Reading a minibinder's interface with GTP cyclohydrolase 1

The target is GTP cyclohydrolase 1 from Bacteroidota, an enzyme that begins folate synthesis. Its site spans helices, strands and loops, mixing nonpolar and charged side chains. All structures here are modeled, and every effect on binding is a prediction rather than a measurement.

Target sequence: MLTQEVTEKTNHLHFNSPIRTDAFDMDEQTKIELITSHFAAIMEVLGLDLSDDSLKDTPKRVAKMYIKEIFSGLNPANKPSITLFENHYQYEEMLIEKNIAVFSNCEHHFVPIVGKAHIAYISNGKIVGLSKLNRIVQYYSRRPQVQERLTVQIAEELKAALGTQSVAVVIDANHHCVSSRGVRDTGSTTITSFFGGQFKEIDTKNQFLKQIGS

Starting binder, with two helices joined by an acidic loop: GLREALEIFAVMVEMLMFMARFALQELDEAAEDGDDDDGDADEDEERREFLEEFLEDMQRLYDAVMRLLAAQ

Computed backbone of the complex, before any changes:
């Protein structure tokens, strides 16, 4: 198992996903139609019979799955809106959500990256609903990714949305191996982390790591 | 060759099924968002129907690819 702390050392990994500047000039329906055509061509080249009722709609359904689900995080229109609440009780300890499901794709091989994210922040007087943390993780996960970049993107979004530098993100995920026998668990995980603000202090960091079971 | 291309394609179909199953698990585990509740239940049901239908389609596609592989 490899452990990597994501800090200033990872800034050179291109914090932003490699997305064309004109990628959103084309609407979703047009993208779906184009992907439908390309997937159908792949199926035909492979010898699959698209006149068969069981396969004739497959290219369109795959195109929809790509655009609306698997890679929906590439489209900034899908970025979750964040509503903040007053921290009426002035809770000053770290707020932790652990075991947030992560499902993403490695941008180099398009193999699944599957695991868990553990997130904490220390409030500056505002808090966020717990479901919004899940939505932020899913938004950045639903794109071709590098696990180190995914970790940093989530952390930066949390800092901006919550108005605090004191955020922590740990992702513990498996990069599934692809072989002719199918998608396989490699038996190991990769851990990446980001510690900002107060979480850079060893006592605060260790308290968080203890709470998530590390 | 064609056999290798079919094997890679079969793996891609398996990955699509895996992704759809994960998305269905997300729907099962989703917590109500106190920020914005309106319309979410209808959208979740439409998404679930799409994902379930997609899984059925991918199974049929996988079976077709396996038949082509058996013929190689």

Every change is made in the binder and judged against the running best, initially this starting design.

Q: Binder Met12 touches target Phe39, and binder Met19 touches target Ile70 and Phe103. With M12F+M19L, is predicted binding tightened or loosened?

A: Loosened. Both positions keep their partners, but Phe12 also reaches target Tyr66, which binder Leu16 loses. The ring may displace its neighbor, though Leu19 could also be responsible.

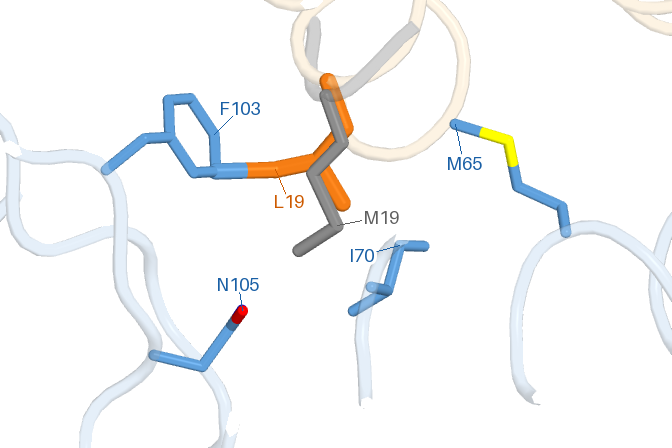
M19L beside target Ile70 and Phe103, with the old side chain gray, the new one orange and target residues blue. In every panel, a dashed line is a polar contact in that particular model; some don't hold up in repeat predictions, and the text doesn't count them.

Q: Binder Leu51 rests against target Met65 and Glu69, while binder Glu53 forms a salt bridge with target Arg61. What happens if L51Y+E53D is introduced?

A: Predicted binding decreases sharply. The contacts persist and Tyr51 adds a hydrogen bond to Glu69, so they leave the loss unexplained.

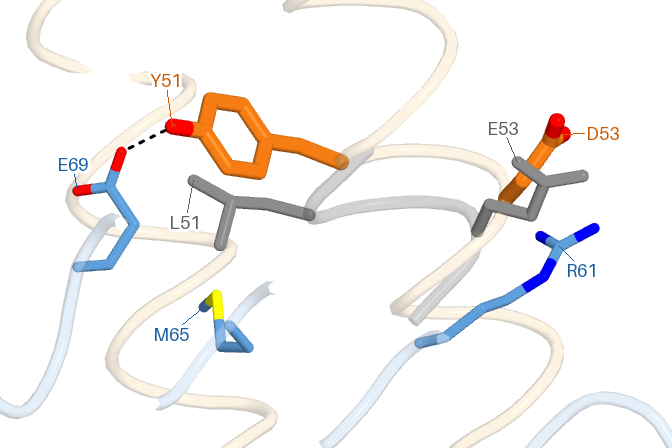
L51Y+E53D with target Arg61, Met65 and Glu69.

Q: Binder Gln25 has no steady partner, while binder Glu26 touches target Gln138 and pairs with target Arg142. Does Q25R+E26Q outperform the running best?

A: No, predicted binding is on par. Arg25 finds no partner and Gln26 only grazes target Ala101. New salt bridges from binder Asp38 to target Lys132 and Arg135 may offset the lost pairing.

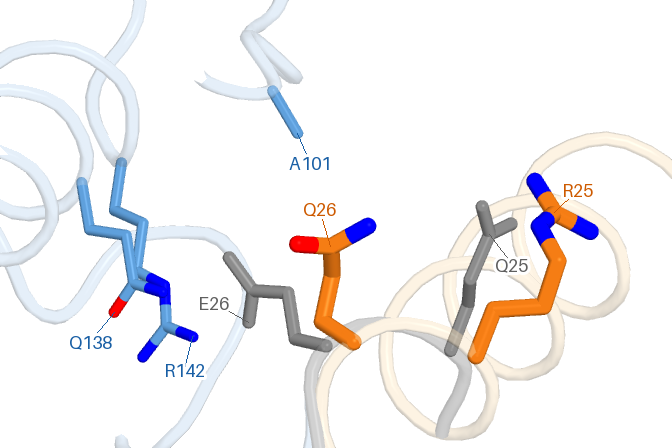
Q25R+E26Q near target Ala101, Gln138 and Arg142.

Q: Binder Leu51 meets target Met65 and Glu69, and binder Phe54 covers target Arg61, Val62 and Met65. Should L51R+F54P bind worse than the running best?

A: Yes, far worse by prediction, and the binder cannot be placed reliably. Proline probably disrupts the second helix, while arginine brings charge to a largely nonpolar contact.

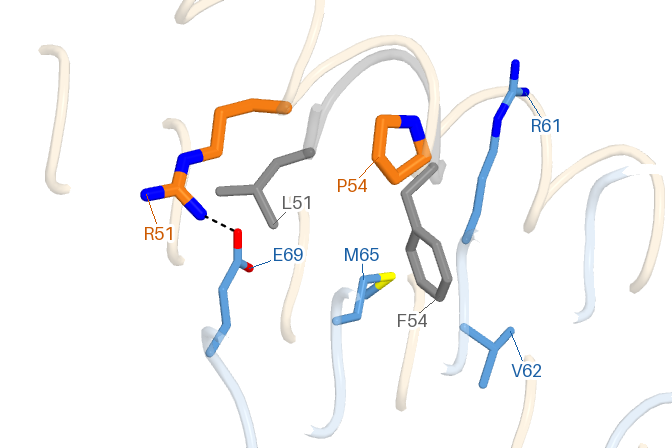
L51R+F54P with target Arg61, Val62, Met65 and Glu69.

Q: Binder Asp35, in the loop, lacks a steady partner, and binder Leu61 touches target Leu55. Does D35V+L61M tighten or loosen modeled binding?

A: It loosens it. Val35 brushes target Ser131, and Met61 extends to target Phe39, Met43, Leu48 and Thr58 while retaining Leu55. Wider contact need not mean better fit.

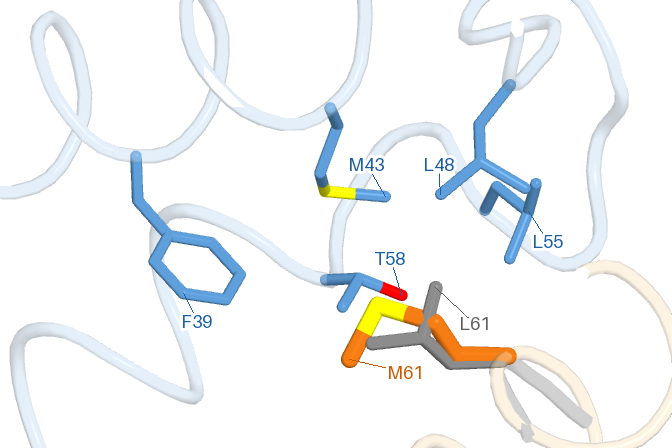
L61M among target Phe39, Met43, Leu48, Leu55 and Thr58.

Q: Suppose D35H+L61I replaces the same unpartnered Asp35 and the Leu61 beside target Leu55. What happens to binding?

A: It is predicted to fall steeply. His35 stays unpartnered and Ile61 touches target Leu55 and Thr58, but binder Leu68 loses target Gly47 and Leu48. The second helix's end may sit less snugly, through either change.

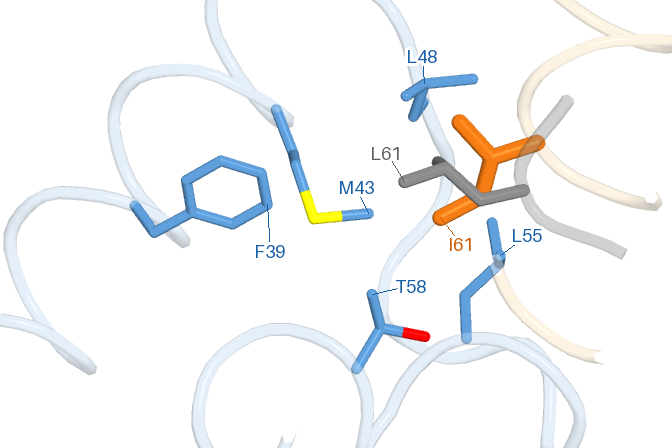
L61I near target Leu55 and Thr58.

Q: Binder Leu6 lies against target Leu46, and binder Glu26 meets target Gln138 and Arg142. Is it true that L6P+E26M outperforms the running best?

A: No, it is predicted to underperform badly. Met26 keeps only Gln138, Pro6 scarcely reaches Leu46, and binder Leu2 loses Leu46 altogether. Proline distorting the first helix is the likelier cause, since other designs tolerate losing the Arg142 bridge.

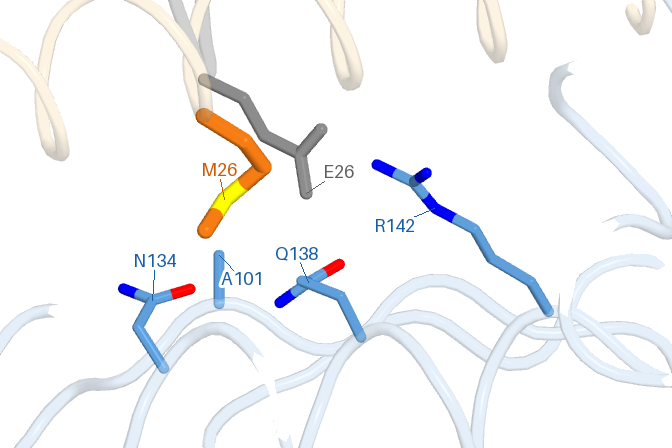
E26M near target Gln138 and Arg142.

Q: Binder Phe18 covers target Phe103, Pro112 and Val114, and binder Glu26 pairs with target Arg142. Should F18V+E26D bind worse than the running best?

A: No, about the same is expected. Val18 only skims target Phe103 and Val183, while Asp26 hydrogen-bonds to target Gln138. Neither the ring nor the salt bridge appears essential.

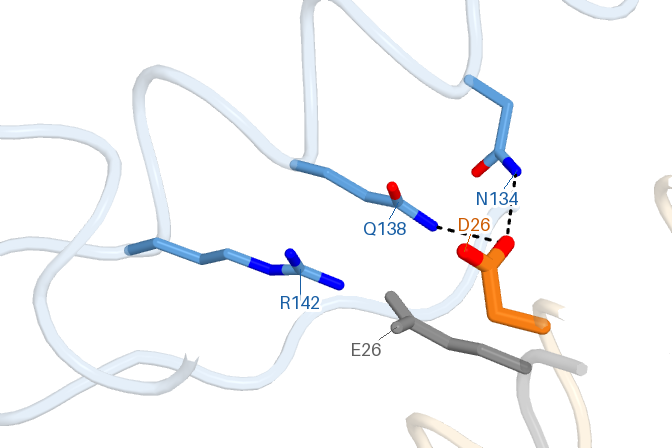
E26D with target Asn134, Gln138 and Arg142.

Q: Binder Glu32 and Asp33, late in the first helix, have no steady target contacts. With E32H+D33E, is predicted binding tightened or loosened?

A: Seemingly neither. The replacements also stay clear of the target, which probably explains the indifference.

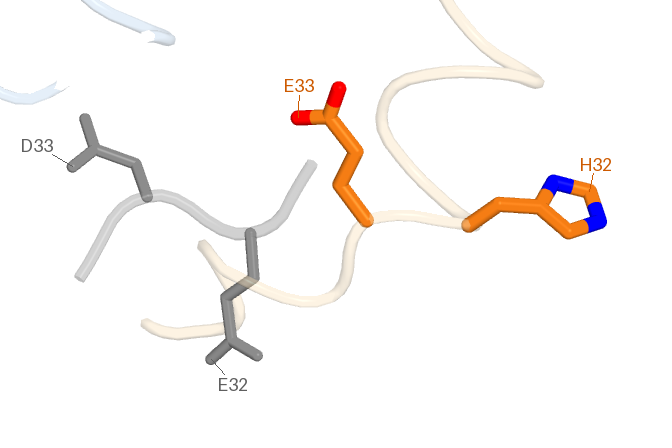
E32H+D33E, with the old binder overlaid on the new pose and no target residue near enough to draw.

Q: Binder Leu2 touches target Leu46, and binder Met19 touches target Ile70 and Phe103. What does introducing L2Y+M19A do?

A: Predicted binding increases, and this design becomes the running best. Tyr2 keeps the Leu46 contact and hydrogen-bonds to its backbone, while little Ala19 still reaches both partners. The new bond may secure the helix tip, or alanine may allow closer seating; the effects are not separated.

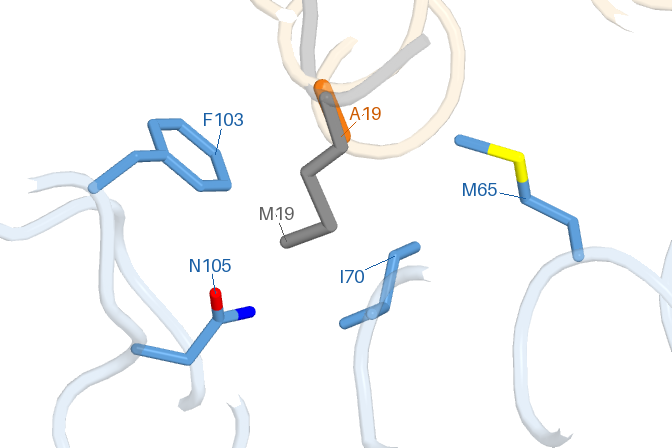
M19A beside target Ile70 and Phe103.

Q: Binder Ala5 grazes target Leu46, and binder Phe50 lies on target Lys64 and Met65. Does A5M+F50M outperform the running best?

A: No, it underperforms in the prediction. Met5 engages Leu46 more fully, but Met50 trades its old partners for target Glu69. Losing the ring's broad nonpolar cover may outweigh the gain.

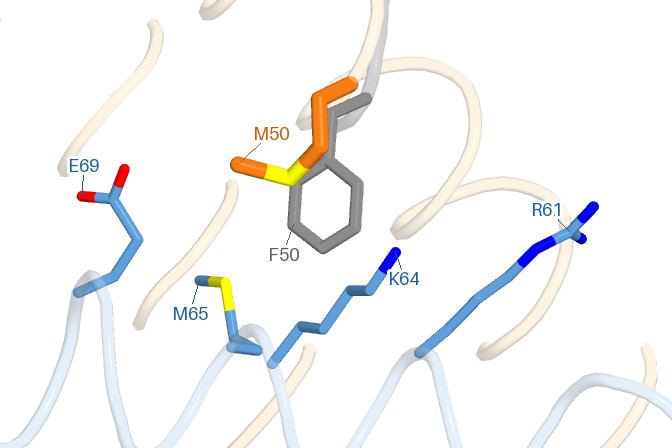
F50M near target Lys64, Met65 and Glu69.

Q: Binder Glu14 hydrogen-bonds to the backbone of target Val183, and binder Arg47 pairs with target Glu69, close to the like-charged target Arg142. Should E14D+R47Y bind worse than the running best?

A: Yes, worse is expected. Asp14 keeps the backbone bond and adds target Gly182, while Tyr47 hydrogen-bonds to Glu69. The lost salt bridge may matter more than the relieved repulsion.

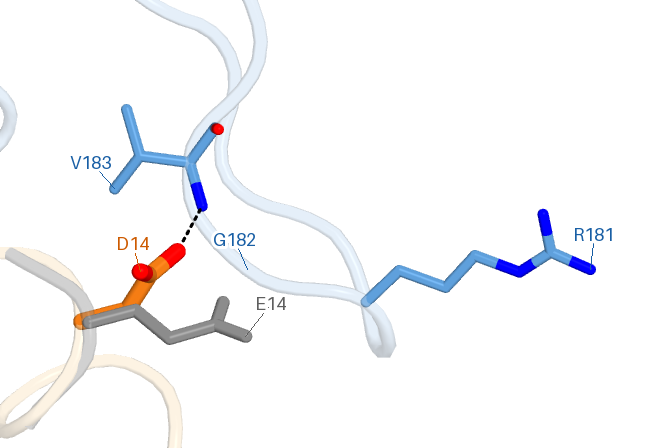
E14D with target Arg181, Gly182 and Val183.

Q: Binder Asp37 hydrogen-bonds to target Ser131, and binder Leu61 now touches target Phe39 and Leu55. With D37A+L61V, is modeled binding tightened or loosened?

A: Neither, by the look of it. Ala37 loses its partner, and Val61 touches target Leu55 and Thr58. Binder Phe9 gains target Met43 and binder Arg60 bonds to the backbone of target Ser54, perhaps compensating. Valine branches like isoleucine, so branching alone is unlikely to explain the L61I result.

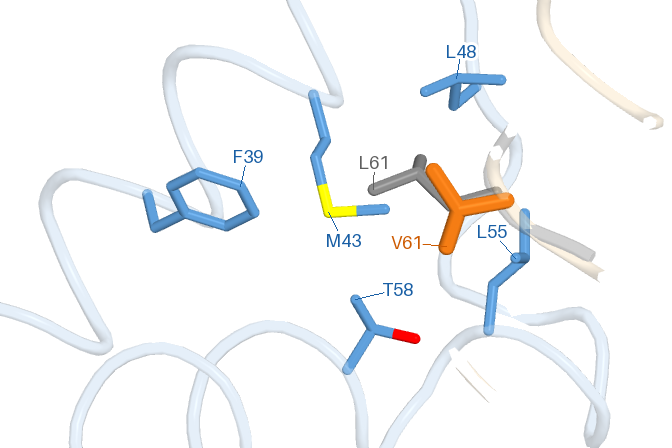
L61V near target Leu55 and Thr58.

Q: Binder Phe9 nestles among target Phe39, Ile42, Leu46 and Leu48, and binder Leu61 meets target Phe39 and Leu55. What follows from F9L+L61E?

A: Predicted binding drops greatly. The binder shifts, and its Tyr2 and Leu6 leave target Leu46 for Leu48. Leu9 touches target Met43, Leu48 and Leu55, while Glu61 bonds to target Thr58 and Arg61. These polar links apparently cannot repay shrinking the ring and charging an oily patch.

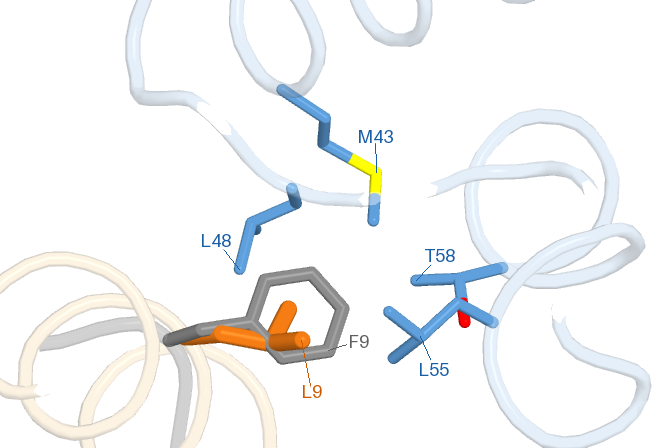
F9L near target Met43, Leu48 and Leu55, with the old binder overlaid on the new pose.

Q: Binder Met15 touches target Phe110, Val111, Pro112 and Val183, and binder Phe18 touches target Phe103, Pro112, Val114 and His176. Does M15F+F18M outperform the running best?

A: Yes, by prediction, and it becomes the running best. Phe15 exchanges Phe110 for His176, Met18 retains Phe103 and Pro112, and binder Asp37 gains a salt bridge to target Lys132. The ring may fit better a turn earlier, with flexible methionine accommodating it.

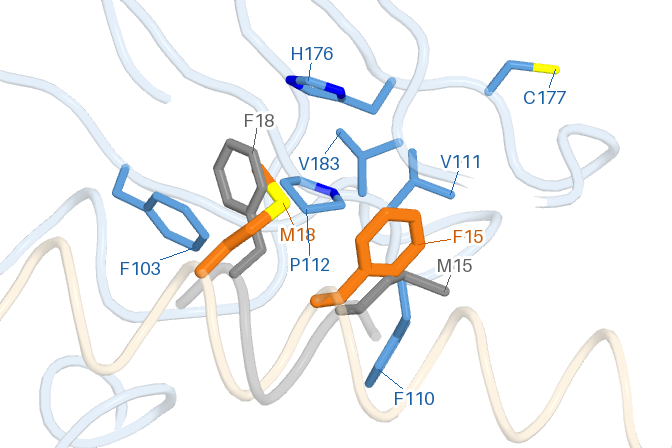
M15F+F18M with target Phe103, Pro112, His176 and Val183.

The best design overall carries L2Y+M15F+F18M+M19A. It is predicted to bind better than the start, with a confidently modeled interface.

Final binder: GYREALEIFAVMVEFLMMAARFALQELDEAAEDGDDDDGDADEDEERREFLEEFLEDMQRLYDAVMRLLAAQ

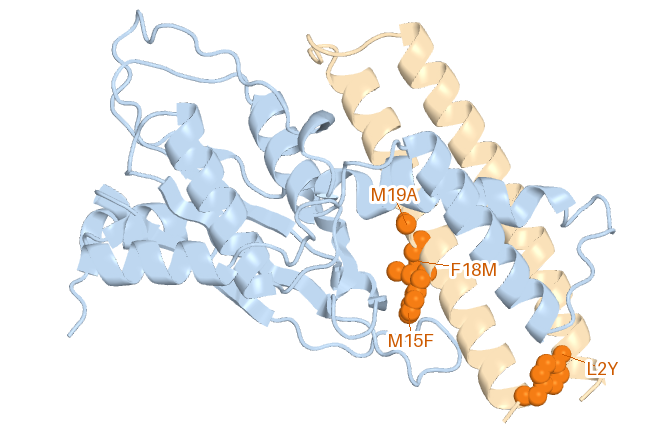
The final complex, target pale blue and binder pale orange, with side chains that differ from the start as orange spheres.

The predictions favor a broad nonpolar face, although paired changes leave each position's share uncertain. On the binder's first helix, they favor Tyr2 and Leu6 at target Leu46, aromatic Phe9 by target Phe39 and Ile42, and Phe15, flexible Met18 and small Ala19 around target Pro112 and Phe103. On the second, they favor Phe50, Leu51 and Phe54 around target Met65, leucine or valine at position 61 by target Leu55, and positive Arg47 opposite target Glu69.

Binder positions 25, 32 and 33 look permissive, and the salt bridge from position 26 looks optional. The predictions argue against prolines in the helices, charges in the nonpolar face, and treating extra contacts as proof of a better design.